Client: My target is a helix-turn-helix domain-containing protein from Streptomyces, possibly just one domain of it.

Target sequence: MSREDENSENEERTVEQLIAEAEALRKRPSAPAEDLPTPEERKRVRKAYGLTQDGLAKLLKVHRITVSAWERGQYDPTGKSRDDYLVLFAHMKKEIGEEGAEA

Starting binder, an 80-residue minibinder: SDEYNEDDTPEELYRKIYRKKGKRGLRLAMAIHQAYMALGRMRRQLKRSPPGSKLARTLRRNIRRTDAKIAALDAALIAV

Where is the site?

Consultant: It spans the target's helical residues R46, Q53, R64 to T66, W70 and R72, and its loop residues K61 to H63 and Q74 to G79. The binder meets it with an N-terminal loop and three helices. Every structure and binding outcome here is a computed prediction, not a measurement.

Client: In the first round, does L13H+R43T+D67A make the starting binder stickier?

Consultant: No, it is predicted to be far less sticky. Binder H13 still rests against target I65, but T43 and A67 give up the hydrogen bonds that R43 and D67 make to target T78. The binder moves, and its Y36 also leaves T78. Losing that grip is a plausible cause, though no substitution is isolated.

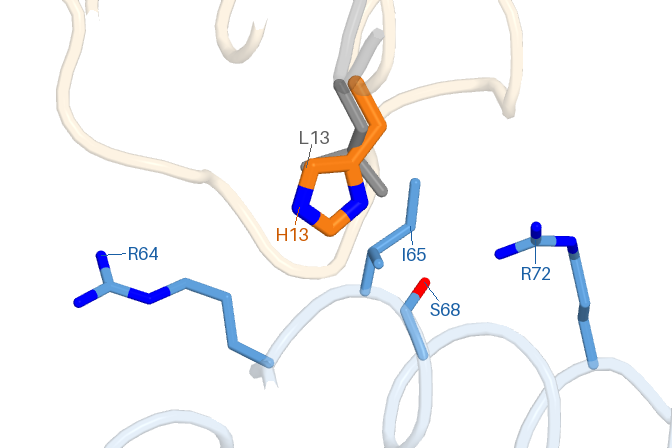
L13H near target R64, I65, S68 and R72, with the old side chain gray, the new one orange and target residues blue. Throughout, dashed lines are the polar contacts of just the one model drawn; a bond that most other predictions lack is treated as absent in the text.

Client: How does R43Y alone compare with the current lead, still the starting design?

Consultant: It probably underperforms. Arginine reaches from binder helix 2 to hydrogen-bond with target T78, while the stiffer tyrosine only grazes T78 and S30. The binder settles differently, and its Y36 loses a hydrogen bond to target W70. A long, flexible donor seems to suit this spot better than a ring.

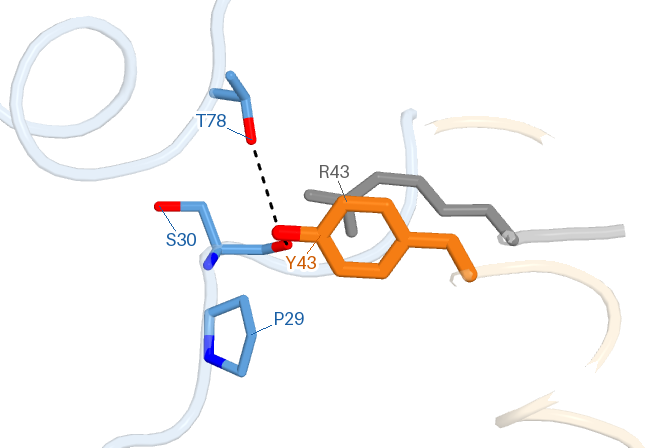
R43Y with target P29, S30 and T78.

Client: Is E6K+L39K+D67E a better binder than the current lead?

Consultant: No, it is predicted to be poorer. Binder E6 forms a salt bridge with target R46, whereas K6, sharing arginine's charge, finds no lasting partner. Binder K39 and E67 both hydrogen-bond to target T78, but R43 stops doing so, and binder Y4 loses some of its hold on target H63 and R64. Any of these changes could contribute.

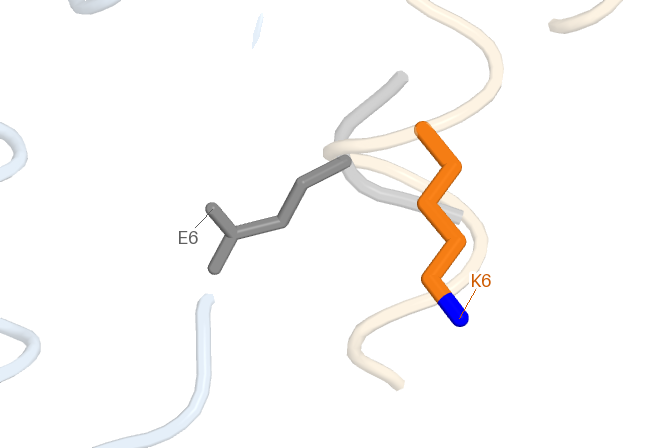
E6K, with the old binder overlaid on the new pose and no target residue near enough to draw.

Client: Does D67K make it stickier?

Consultant: No, the model makes it less sticky. Lysine on binder helix 3 still lies against target G79, but the aspartate's hydrogen bond to target T78 disappears and the binder repositions. This suggests that position 67 needs a hydrogen-bond acceptor, which lysine cannot supply.

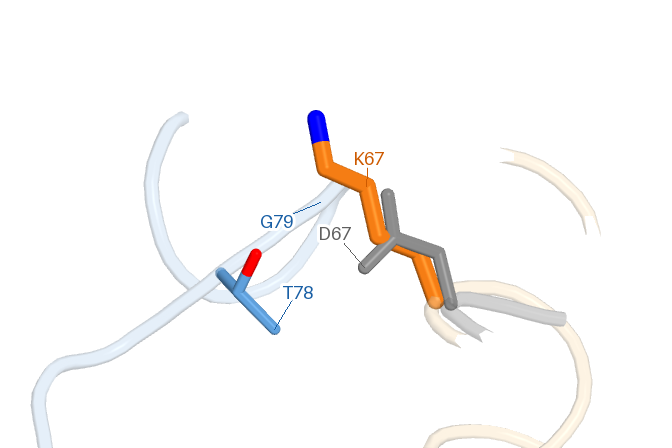
D67K with target T78 and G79, the old binder overlaid on the new pose.

Client: How does L77V fare against the current lead?

Consultant: It probably underperforms. Both side chains touch target H63 from binder helix 3, so the contacts don't explain the drop. Valine's shorter reach or weaker preference for helices might.

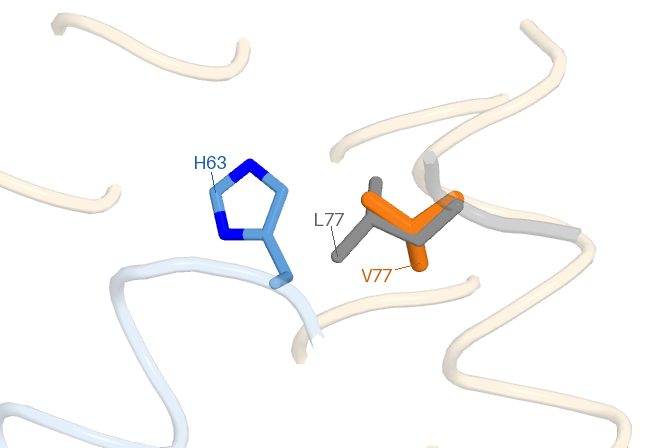
L77V with target H63, the old binder overlaid on the new pose.

Client: Is Y4E+E6D+P10E a better binder?

Consultant: Yes, it is predicted to be better, and it becomes the current lead. Binder E4 gives up the tyrosine's contacts with target H63 and R64 and merely brushes T52. Binder D6 keeps the salt bridge to target R46, and E10, on helix 1, trades proline's contact with target R72 for a hydrogen bond to Q74.

In the new arrangement, binder D8 pairs with target R64 and binder L13 leans against it, although binder K16 brings a like charge close. A more acidic N-terminal region plausibly suits this basic patch, but no single substitution can take the credit.

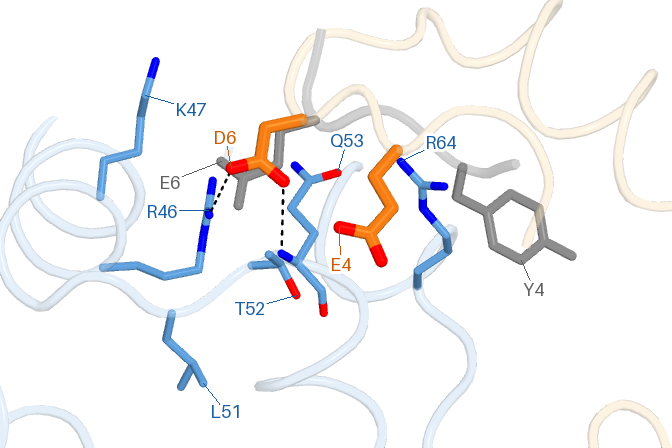
E6D and Y4E with target R46, K47, L51, T52, Q53 and R64, the old binder overlaid on the new pose.

Client: Does R48N+L59S+L77K make this new lead stickier?

Consultant: No, far less sticky by prediction. Binder K77 loses the leucine's contact with target H63, and the binder moves. That fits the earlier hint that leucine suits position 77. Binder positions 48 and 59 have no stable contact with the target before or after, but L59S might also weaken the binder's own fold.

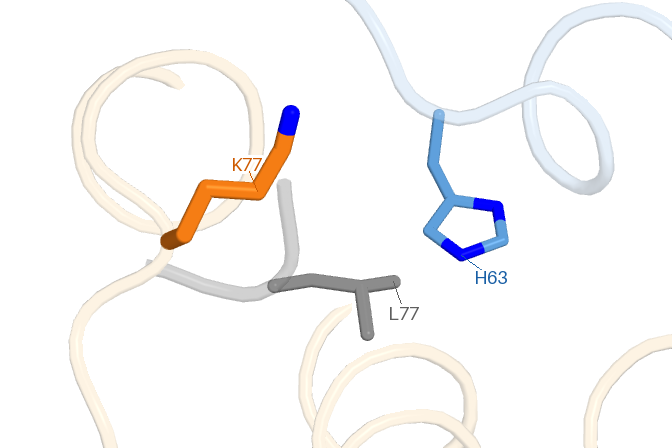
L77K with target H63.

Client: How does D67E compare on its own?

Consultant: It probably matches the current lead, which stays. The glutamate keeps the hydrogen bond to target T78 and, with some repositioning, adds close contact with T78 and G79 and a bond to the G79 backbone. Either acid appears to serve, and the extra contacts bring no clear gain.

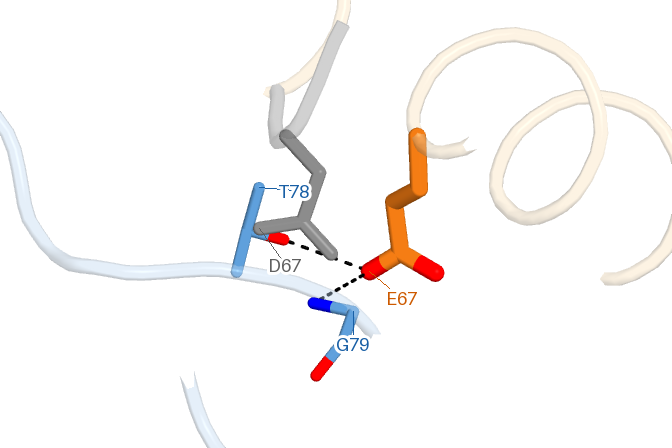
D67E with target T78 and G79.

Client: Is the K54R version a better binder?

Consultant: No, the two are predicted to be on par. The binder's placement changes, but neither side chain at this helix 3 position engages the target, and the charge is preserved.

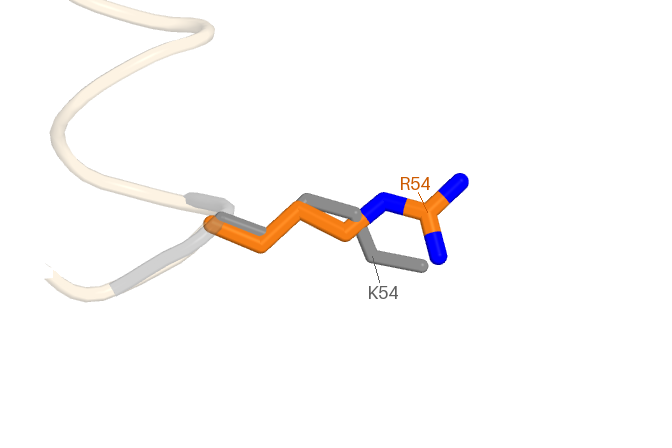
K54R, with the old binder overlaid on the new pose and no target residue near enough to draw.

Client: Does D6G+E10R+K54Q make it stickier?

Consultant: No, it is modelled as about equally sticky. Binder G6 loses the salt bridge to target R46 but hydrogen-bonds through its backbone to target K43. Binder R10 loses the bond to target Q74, and Q54 stays clear of the interface. As the binder resettles, its I78 gains contact with target H63 and its N5 loses a backbone bond to target R64. The acids at 6 and 10 therefore look replaceable, at least in this combination.

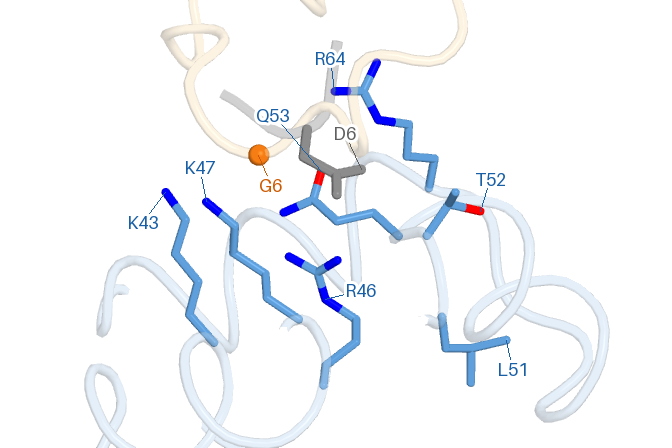
D6G with target K43, R46, K47, L51, T52, Q53 and R64.

Client: How does I32D+Y36V+D67Q measure up?

Consultant: It probably underperforms by a wide margin, and the prediction cannot place it reliably, so its contacts are unknown. In the current lead, binder Y36 nestles against target T66, Y75 and T78, D67 bonds to T78, and I32 skims target T66. Valine could hardly fill the ring's space, and aspartate at 32 puts a charge in a formerly hydrophobic spot. Both are possible causes, and D67Q may contribute too.

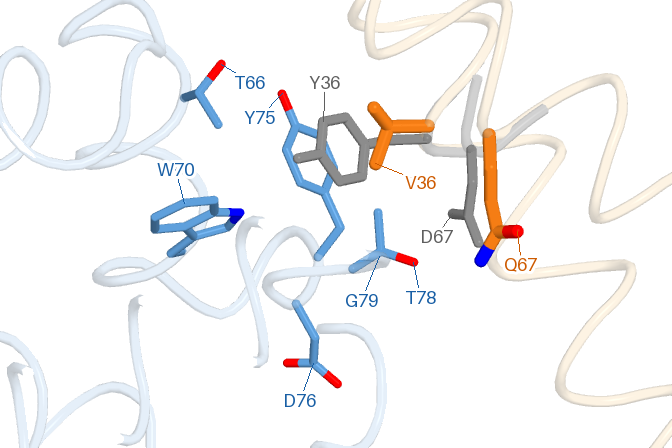
Y36V and D67Q with target T66, W70, Y75, D76, T78 and G79, the variant overlaid on the earlier design's pose.

Client: Is D74E a better binder than the current lead?

Consultant: Yes, it is predicted to be better, and it is carried forward as the current lead. Binder D74, on helix 3, only rests against target V62 in the outgoing lead. Glutamate keeps that contact, lies against target T66, and hydrogen-bonds to T66 and the backbone of target H63. The starting design has those bonds through its aspartate, so the gain probably comes from restoring them in the altered arrangement.

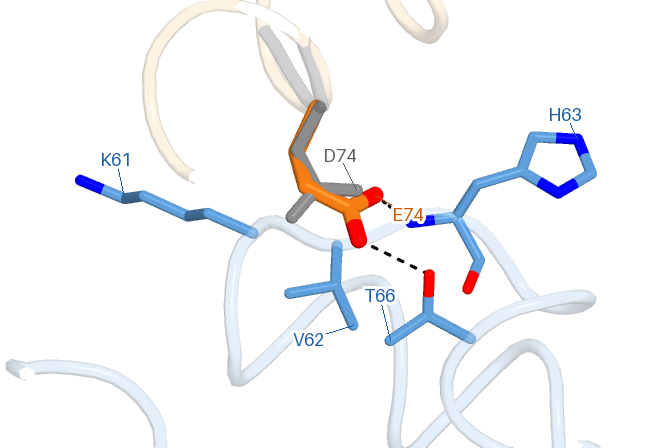
D74E with target K61, V62, H63 and T66.

Client: Does H33P+L39Q+E74N make it stickier?

Consultant: No, about equally sticky in the prediction. Binder N74 keeps the hydrogen bonds to target H63 and T66, suggesting that they matter more than charge or length. Binder Q39 adds a hydrogen bond to leucine's contact with target T78, while binder R43 loses its own bond there. Binder P33 sits against target Y75, which histidine only skims. Gains and losses may cancel.

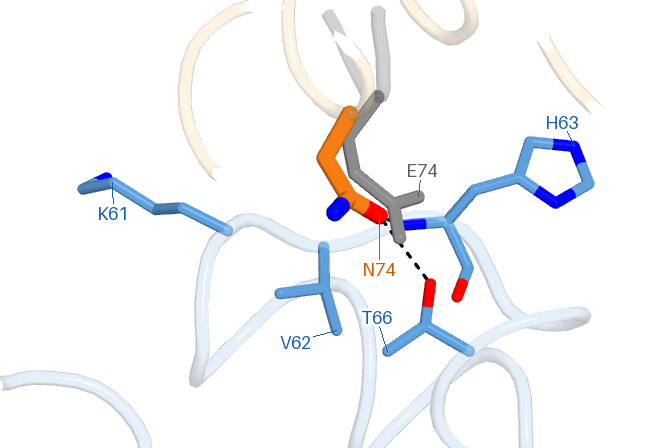
E74N with target K61, V62, H63 and T66.

Client: How does L39Q+T66I+E74N compare with the current lead?

Consultant: It probably matches it. Again binder N74 holds both hydrogen bonds, and Q39 takes over from R43 in bonding to target T78. Binder position 66 makes no lasting contact as threonine or isoleucine. A salt bridge appears between binder E10 and target R72, without an overall gain.

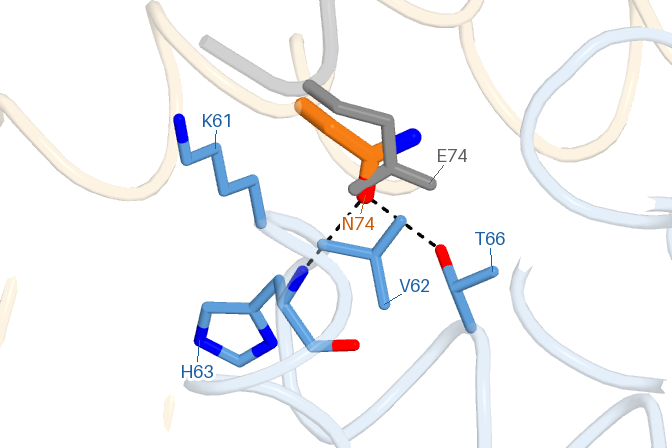
E74N with target K61, V62, H63 and T66.

Client: Is the E4S version a better binder?

Consultant: No, they are predicted to be on par. In the current lead, binder E4 now forms a salt bridge with target R64 and hydrogen-bonds to the backbone of target Q53 and D54. Serine keeps none of this, so the contacts don't account for the tie. Perhaps this loop end is too mobile to contribute much.

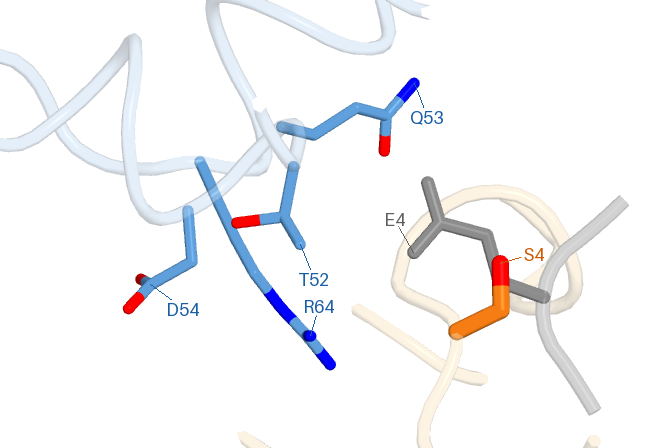
E4S with target T52, Q53, D54 and R64.

Client: Does L13F make it stickier?

Consultant: No, it is expected to be less sticky. Phenylalanine on binder helix 1 keeps leucine's contacts with target R64 and I65 and also reaches S68, but binder D6 loses a backbone hydrogen bond to target K43. The larger ring may fit less comfortably and disturb the nearby loop.

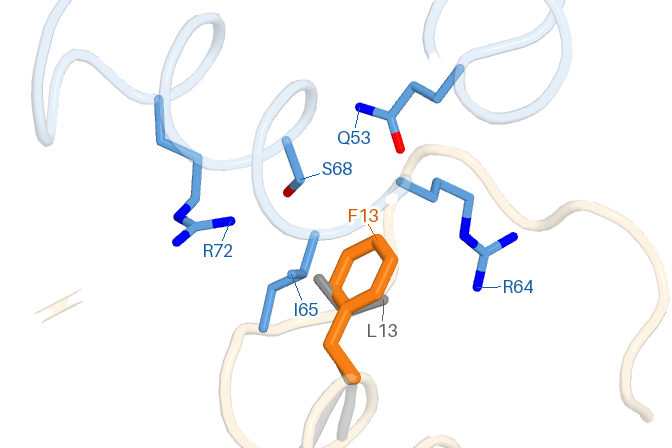
L13F with target Q53, R64, I65, S68 and R72.

Client: How does I17V fare?

Consultant: It probably matches the current lead. Isoleucine on binder helix 1 presses against target H63 and I65, which the shorter valine hardly reaches. Meanwhile binder H33 gains contact with target Y75. Either that compensates, or close packing at 17 matters little.

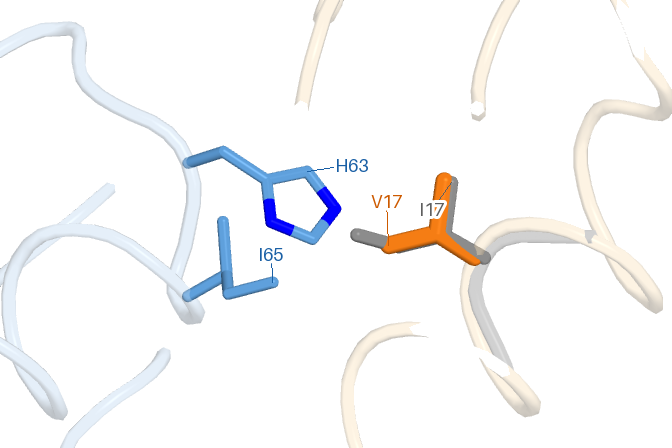
I17V with target H63 and I65, the old binder overlaid on the new pose.

Client: Is the E4D version a better binder?

Consultant: No, the prediction puts them on par. Aspartate keeps the charge but loses glutamate's contacts with target Q53, D54 and R64. Together with E4S, this suggests those contacts are dispensable.

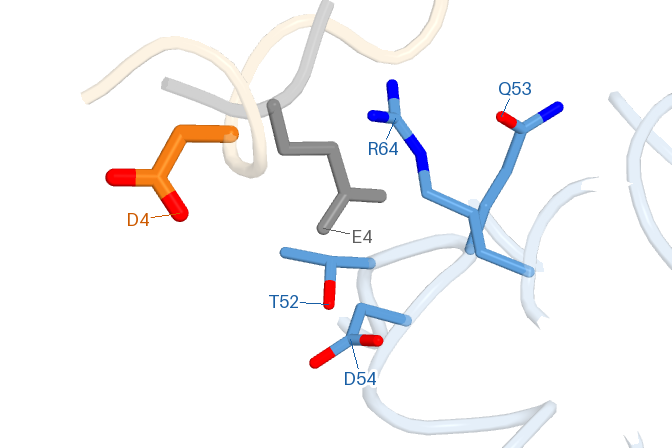
E4D with target T52, Q53, D54 and R64.

Client: Which design is best overall?

Consultant: The one carrying Y4E+E6D+P10E+D74E. It is predicted to bind far better than the starting design, with a confidently modelled interface.

Final sequence: SDEENDDDTEEELYRKIYRKKGKRGLRLAMAIHQAYMALGRMRRQLKRSPPGSKLARTLRRNIRRTDAKIAALEAALIAV

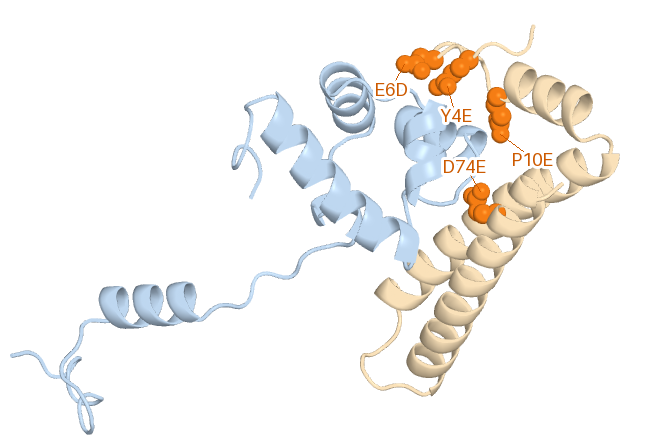
The whole final complex, with the target pale blue, the binder pale orange and side chains that differ from the start as orange spheres.

Client: What does this target want from a binder?

Consultant: The predictions favor a firm hold on two target loops. Around target T78, they favor an acid at binder 67 and a long hydrogen-bond donor, either R43 or, in the combinations tried, Q39. Binder Y36 lies among target T66, W70, Y75 and T78 and looks worth keeping, though it is never changed alone.

Around target V62 and H63, they favor leucine at binder 77 and a side chain at 74 that hydrogen-bonds to the H63 backbone and target T66. Glutamate does that, as does asparagine alongside other substitutions. Binder L13, Y14 and I17 cover target I65, with leucine preferred to phenylalanine at 13 and valine tolerated at 17.

An acidic N-terminal region facing target K43, R46 and R64 also appears favorable, although binder positions 4, 6 and 10 each accept some replacements. The predictions argue against lysine at 67, tyrosine at 43, valine at 77 and combinations that strip the contacts with target T78 or H63. Extra contacts alone do not reliably improve predicted binding.